# Redesigning a nanobody against a UPF0102 protein

The starting design is a 118-residue nanobody, and its target is the UPF0102 protein COB46_09095 from a Rhodospirillaceae bacterium. Every structure and binding outcome described here is computed, not measured.

Target sequence: MTVSGRAKTSTKKRAQQRGRWAEVLARTMLKLKGHKILAKNYKTKVGEIDIITRKNNVIGFVEVKARRSEREAAEAISQHQKSRIERTAEHFMVHQPEHQNCDMRFDVALVTGPVSIHILYDAWRP

Starting nanobody: QVQLQESGGGLVQAGGSLRLSCAASGTILSTALTGWYRQAPGKEREFVATIYRDDIIFYADSVKGRFTISRDNAKNTVYLQMNSLKPEDTAVYYCAVRNFSLGGRLYWGQGTQVTVSS

Co-folded model of the target and the binder:
């Protein structure tokens, strides 16, 4: 591999590290706001959800968006991505009998810096 | 003021069939996540089948191939066709709906008894 191959690998590693940090920050903030973390990186054949939480009788399905600015972070999640998250959330609910009676909510954690995070509760409704 | 009215339960011999109905008011089922759950004596309530939109349908493994969930949008009613019934299908069957316009809250019917005799 040449110097250019290392540069591409380094850029990918930095983006991956930002994503991992953003997820850590989001889970920490959600815990501080009183949520219990039920799952992280919940993967199924139909999709993936970054964070699943419970607070009181509400299950939150959280998409973590790591962006450089709040303007970029305000861009809507595509209908395709929303549909995959919704399918994955239903998969979680039907396989978790202790949570079946809880309400479902779709949230976004917007991370725009190392300590800059906003939880947008009820960010969309299917 | 979501209301769910279940019907169609009863006593049936093993191998028989029943069709459950759940008529809804106060919500539009075509835009909601609707499903059937059941609770046998001494057991936790368990998922049976759900339908969301026209193409998102899940069944519990124990009922796959025997039960079919469907919806009639004109009547705002969801159905559960139960074929090849077994004694272990004996339970109270509950209709449930999530209306995401109302914050994803789950609303339950009162339940209808299904009894499958040997």
């Amino acid at each position: 591999m040449t110097v250019s191959g290392r540069a591409k690998t380094s850029t990918k590693k930095r983006a991956q590290q930002r994503g991992r940090w953003a997820e850590v920050l989001a889970r920490t903030m959600l815990k501080l706001k009183g949520h219990k973390i039920l799952a992280k990186n919940y993967k199924t054949k139909v999709g993936e959800i970054d964070i699943i939480t419970r607070k009181n009788n509400v299950i939150g399905f959280v998409e973590v968006k790591a962006r450089r600015s709040e303007r970029e972070a305000a861009e809507a999640i595509s209908q395709h991505q929303k549909s995959r998250i919704e399918r994955t959330a239903e998969h979680f609910m039907v396989h978790q009998p202790e949570h079946q009676n809880c309400d479902m909510r779709f949230d976004v954690a917007l991370v725009t810096g190392p300590v800059s995070i906003h939880i947008l509760y009820d960010a969309w409704r299917p | 003021q979501v209301q769910l009215q279940e019907s169609g339960g009863g006593l049936v011999q093993a191998g028989g069939s029943l069709r459950l109905s759940c008529a809804a008011s106060g919500t539009i089922l075509s835009t909601a996540l609707t499903g059937w759950y059941r609770q046998a004596p001494g057991k936790e309530r368990e998922f049976v089948a759900t339908i969301y939109r026209d193409d998102i349908i899940f069944y519990a493994d124990s009922v796959k191939g025997r039960f079919t969930i469907s919806r009639d949008n004109a009547k705002n009613t969801v159905y559960l066709q139960m074929n090849s019934l077994k004694p272990e299908d004996t339970a109270v069957y509950y209709c449930a709906v999530r209306n995401f316009s109302l914050g994803g809250r789950l609303y339950w019917g009162q339940g209808t008894q299904v009894t499958v005799s040997s």

Numbering runs sequentially along each chain, without an antibody scheme. Along a target helix, the binder's L33 (CDR1) and F58 (CDR2) rest on E90, its I56 on R87 and its framework F47 on V94. In CDR3, R98 hydrogen-bonds to the backbone of target Q100 and C102 and lies against M104, while binder F100 covers target M104, F106 and P126. Binder Y52 also meets P126, and framework W108 hydrogen-bonds to target N101.

Each round modifies the parent, meaning the best design so far.

Round 1. G to R at position 104, in CDR3, makes predicted binding weaker. The glycine only grazes target D103 and M104, and the variant cannot be placed reliably. One possibility is that a side chain has little room here.

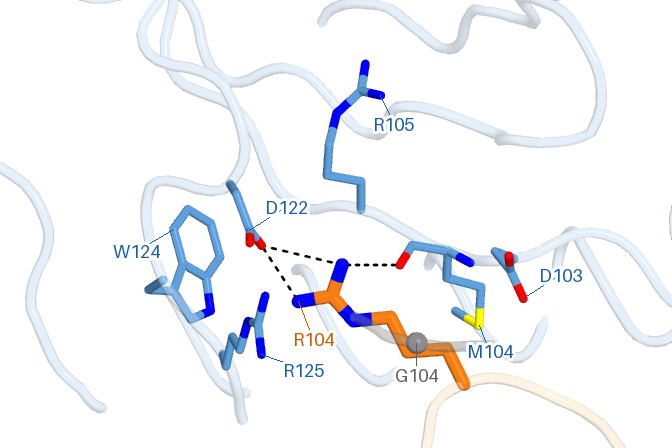
G to R at position 104, with the old residue gray, the new one orange and target residues, including D103 and M104, blue. These views use one predicted model apiece and draw its polar contacts as dashes; the discussion ignores those that don't recur across predictions.

Round 2. With I to L at position 56 and F to I at position 58, both in CDR2, the design comes out ahead in the prediction and becomes the parent. Position 56 stays against target R87, position 58 moves from target E90 to V94, and binder Y52 gains a hydrogen bond to target E86. Isoleucine against valine is a natural hydrophobic match, though either replacement could be responsible.

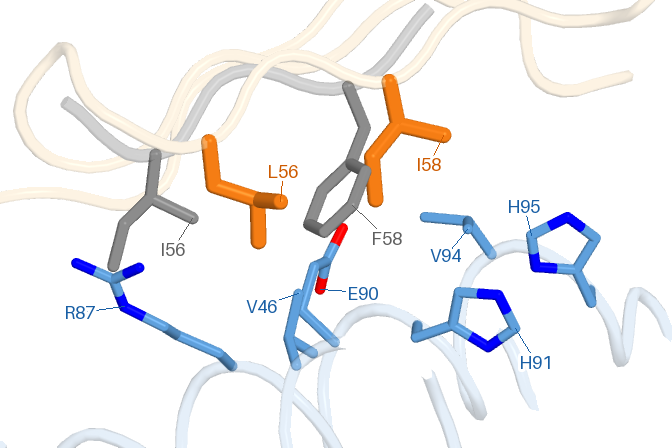
I to L at position 56 and F to I at position 58, with target R87, E90 and V94.

Round 3. The replacements are D to I at position 55 in CDR2, plus L to K at position 102 and R to S at position 105 in CDR3. Predicted binding is weaker. I55 still touches target R87 but cannot keep the aspartate's salt bridge, and binder R53 loses its bridge to target E86. K102 finds no lasting partner, while S105 hydrogen-bonds to target D103. The lost charge pairs probably outweigh that bond.

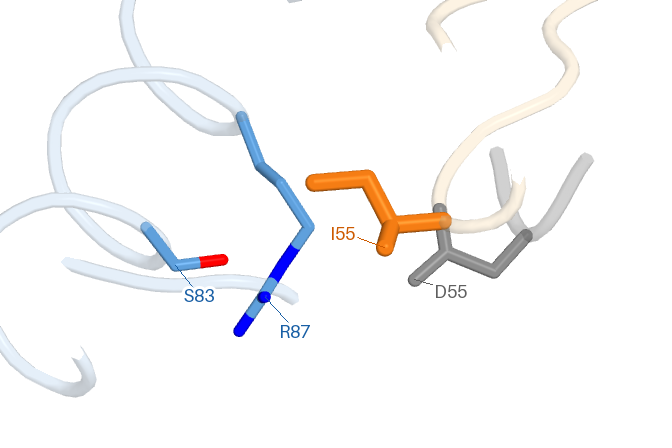
D to I at position 55, with target S83 and R87.

Round 4. Pairing G to H at position 103 with R to S at position 105 puts the design far behind in the prediction. Where glycine made only light contact, H103 leans on target D103 and forms a backbone hydrogen bond with target M104. S105 again bonds to D103. On the helix, however, binder Y52 trades its bond to target E86 for contact with E90, and binder I58 leaves target V94. The CDR3 gains may come at CDR2's expense.

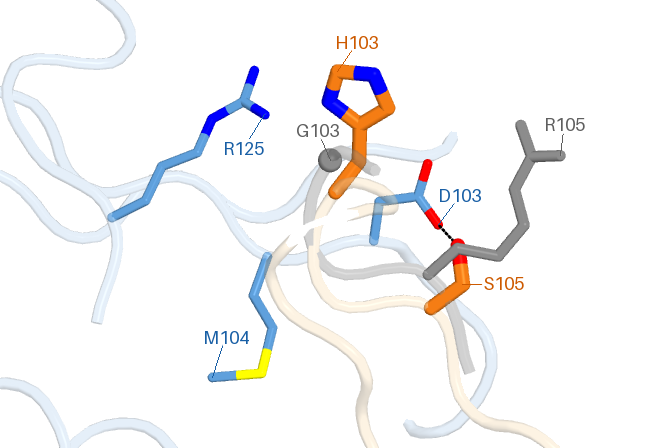
G to H at position 103 and R to S at position 105, with target D103, M104 and R125.

Round 5. After D to N at position 55, I to T at position 58 and F to W at position 100, predicted binding is much weaker. No dependable pose emerges. The parent offers several suspects: a lost charge opposite target R87, a more polar partner for V94, and a larger ring against M104, F106 and P126.

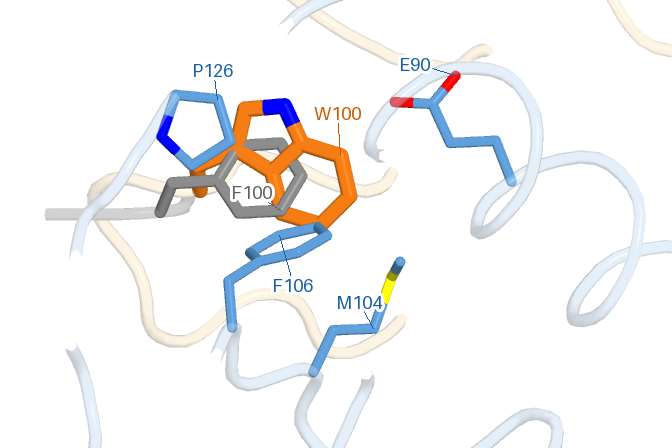
F to W at position 100, with target M104, F106 and P126.

Round 6. L to I at position 56 joins R to Y at position 98 and G to W at position 103, and the variant falls far behind in the prediction. Its placement is uncertain. Tyrosine probably cannot reproduce arginine's bonds to the backbone of target Q100 and C102, but the other replacements may contribute.

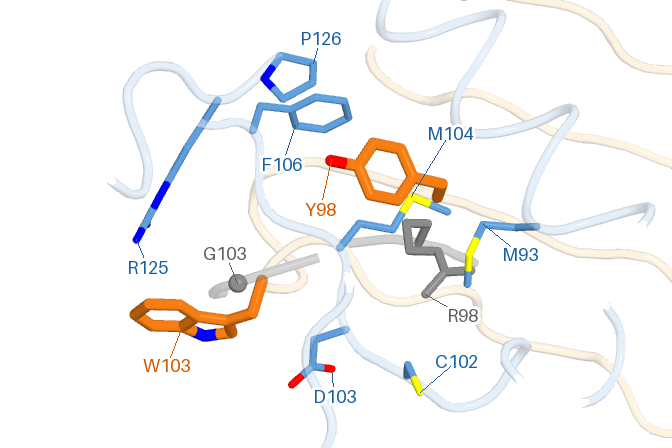
R to Y at position 98 and G to W at position 103, with target C102, D103 and M104.

Round 7. I to T at position 28, L to I at position 56 and I to F at position 58 together weaken predicted binding. Position 28, in CDR1, has no stable target contact either way. The others restore the starting residues, with I56 on target R87 and F58 on target E90 and H91 instead of V94. Undoing round 2 is the likelier cause.

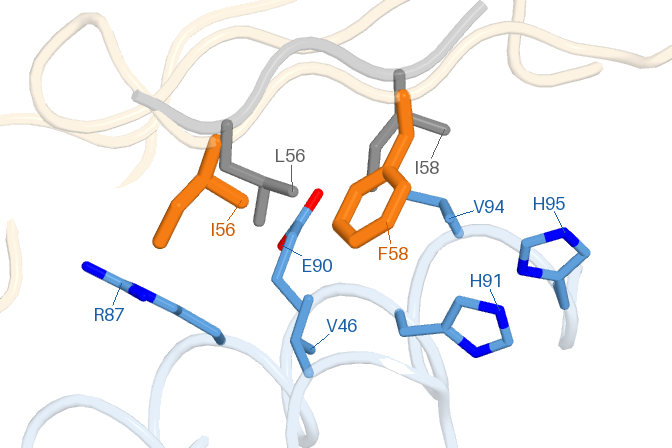
L to I at position 56 and I to F at position 58, with target R87, E90, H91 and V94.

Round 8. This round combines R to L at position 53, L to R at position 102 and R to E at position 105. Predicted binding is far weaker, with no trustworthy pose. In CDR2, leucine cannot keep R53's salt bridge to target E86, and E105 would bring a negative charge near target D103. Either could hurt.

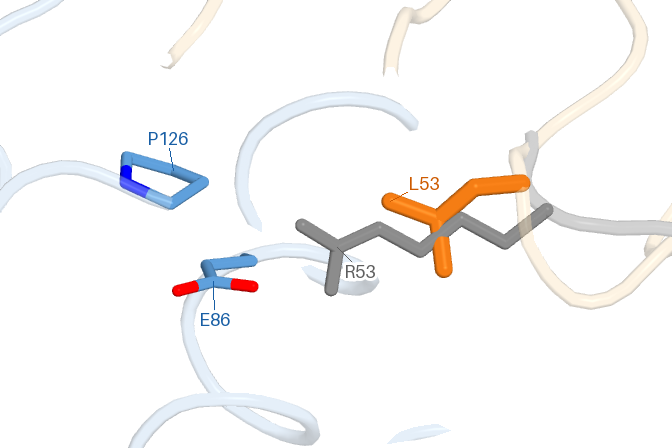
R to L at position 53, overlaid on the parent's pose, with target E86 and P126.

Round 9. G to R at position 103, R to S at position 105 and L to I at position 106 give stronger predicted binding, and all are carried forward. Glancing CDR3 contacts become firmer: R103 lies against target D103, S105 hydrogen-bonds to it, and I106 settles on target N101. A closer fit along this strand and loop plausibly explains the gain.

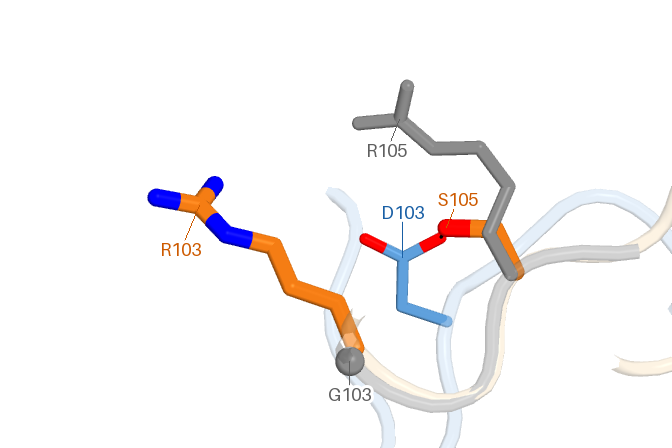
G to R at position 103 and R to S at position 105, with target D103.

Round 10. L to P at position 33, in CDR1, comes out ahead in the prediction and is kept. Proline rests on target E90 as leucine did, but binder T50 now reaches target E90 and V94, and the salt bridge from binder D55 to target R87 reappears. The compact, rigid residue may let CDR2 sit closer to the helix.

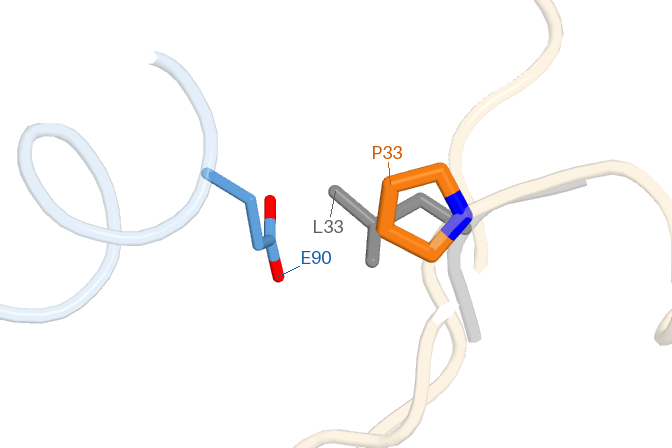
L to P at position 33, with target E90.

Round 11. With L to E at position 56, predicted binding is much weaker. Leucine spans target V46, R87 and E90, whereas glutamate keeps only R87, forming a salt bridge. Binder D54 also pairs with R87, but binder T50 loses its hold on target E90 and V94. Nonpolar packing seems to matter more here than extra charge pairs.

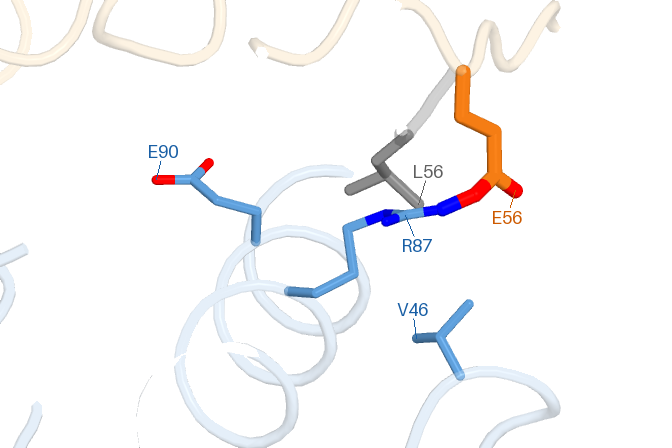
L to E at position 56, with target V46, R87 and E90.

Round 12. R to G at position 103 leaves predicted binding about the same, so the parent keeps its arginine. The packing and salt bridge with target D103 disappear, as does binder L102's backbone bond to target R125. These contacts appear dispensable, which suggests that round 9 owes more to position 105, position 106 or both.

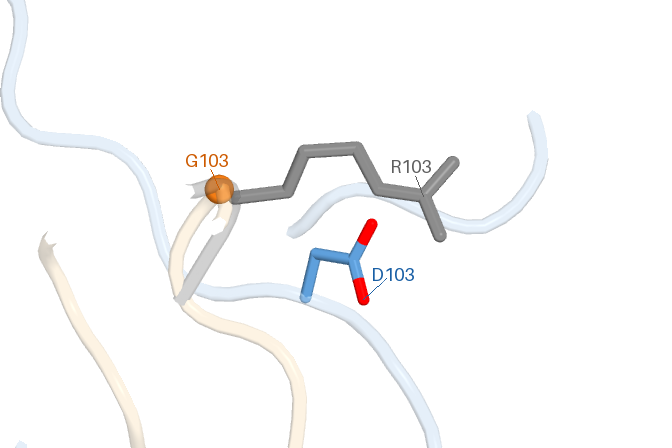
R to G at position 103, with target D103.

Round 13. A variant with L to H at position 56, F to Y at position 100 and S to L at position 105 lands far behind in the prediction. Y100 keeps the phenylalanine's partners, but L105 cannot make serine's bond to target D103. H56 retains only target R87, and binder T50 lets go of target E90. The resemblance to round 11 casts suspicion on position 56.

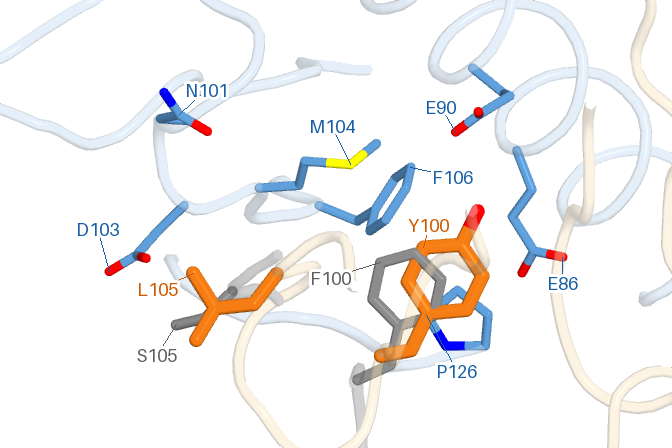
F to Y at position 100 and S to L at position 105, with target D103, M104, F106 and P126.

Round 14. R to L at position 98, G to E at position 104 and I to H at position 106 leave predicted binding far weaker. The complex cannot be modelled with confidence. Leucine lacks the groups with which R98 grips the target backbone, and glutamate may disturb the backbone hydrogen bond that binder G104 now makes with target M104.

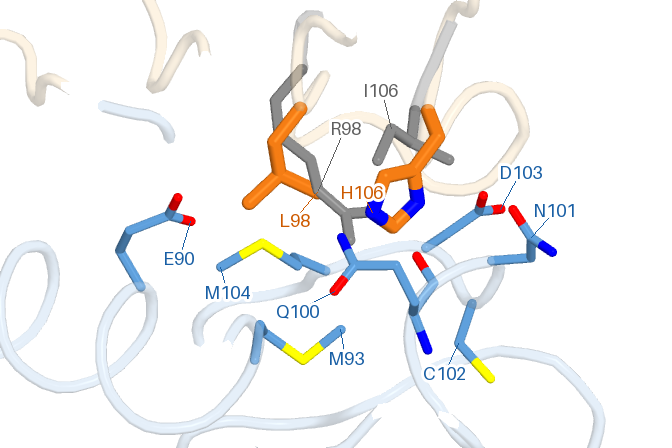
R to L at position 98 and I to H at position 106, overlaid on the parent's pose, with target Q100, N101 and C102.

Round 15. Y to L at position 52 and R to N at position 98 send the design far behind in the prediction, again without a reliable pose. Leucine has no hydroxyl to bond with target E86, and asparagine is probably too short to bridge the backbone of target Q100 and C102.

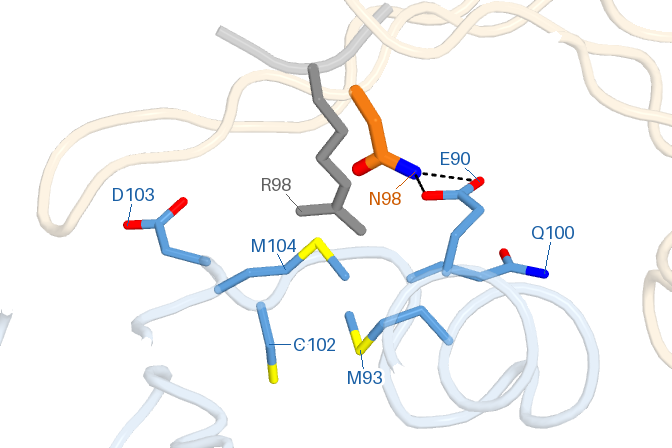
R to N at position 98, with target Q100, C102 and M104.

Round 16. For Y to E at position 52, G to M at position 104 and S to Y at position 105, predicted binding is much weaker. The pose is unresolved. Judging from the parent, E52 could repel target E86, while the bulkier CDR3 residues could crowd the target strand at D103 and M104.

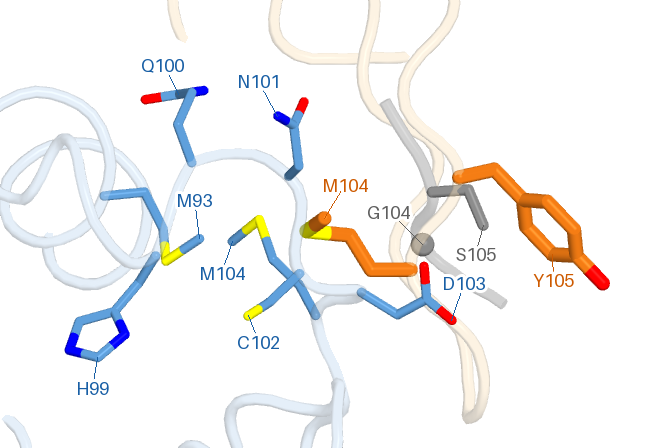
G to M at position 104 and S to Y at position 105, overlaid on the parent's pose, with target N101, D103 and M104.

Round 17. With L to Y at position 102 and S to N at position 105, the design comes out far behind in the prediction. Position 102 loses its backbone bond to target R125, and N105 merely brushes target D103. Binder R98 leaves the backbone of target Q100 and C102 for a salt bridge with E90. Binder R103 gains a backbone bond to target M104 but sits near the like-charged target R105. CDR3 appears to shift into a poorer fit.

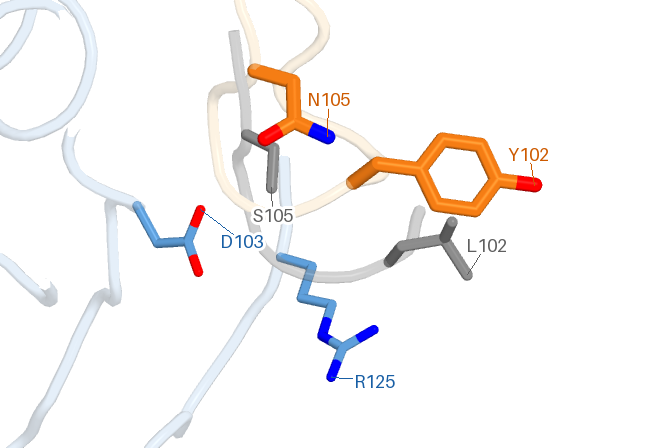
L to Y at position 102 and S to N at position 105, with target D103 and R125.

The best design overall comes from round 10. It differs from the start by P33, L56, I58, R103, S105 and I106, and has a confidently modelled interface with far stronger predicted binding.

Final nanobody: QVQLQESGGGLVQAGGSLRLSCAASGTILSTAPTGWYRQAPGKEREFVATIYRDDLIIYADSVKGRFTISRDNAKNTVYLQMNSLKPEDTAVYYCAVRNFSLRGSIYWGQGTQVTVSS

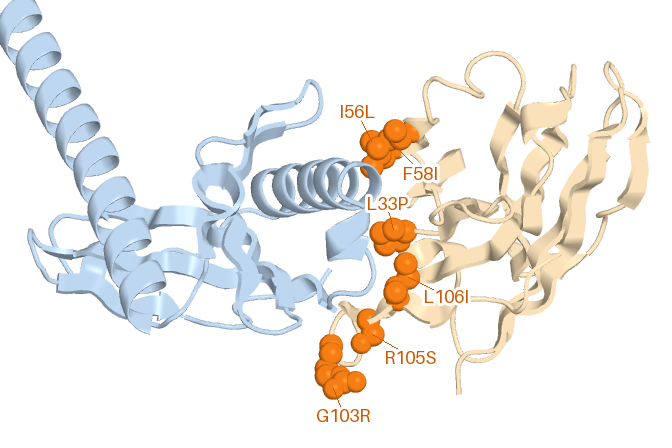
The final complex, with the target pale blue, the binder pale orange and side chains changed from the start as orange spheres.

Along the target helix, the predictions favor compact and aliphatic binder residues: proline at 33 against E90, leucine at 56 across R87, E90 and nearby V46, and isoleucine at 58 against V94. Polar partners border this patch, with binder Y52 and R53 facing target E86 and binder D55 facing target R87.

In CDR3, they favor arginine at 98 to reach the target backbone, phenylalanine at 100 over target M104, F106 and P126, glycine at 104, a small hydrogen-bond donor at 105 and isoleucine at 106. Position 103 accepts arginine or glycine. Most of these preferences come from combined replacements and remain tentative. The predictions argue against polar residues at 56, bulk at 104, replacing R98, and giving up broad packing to gain a salt bridge.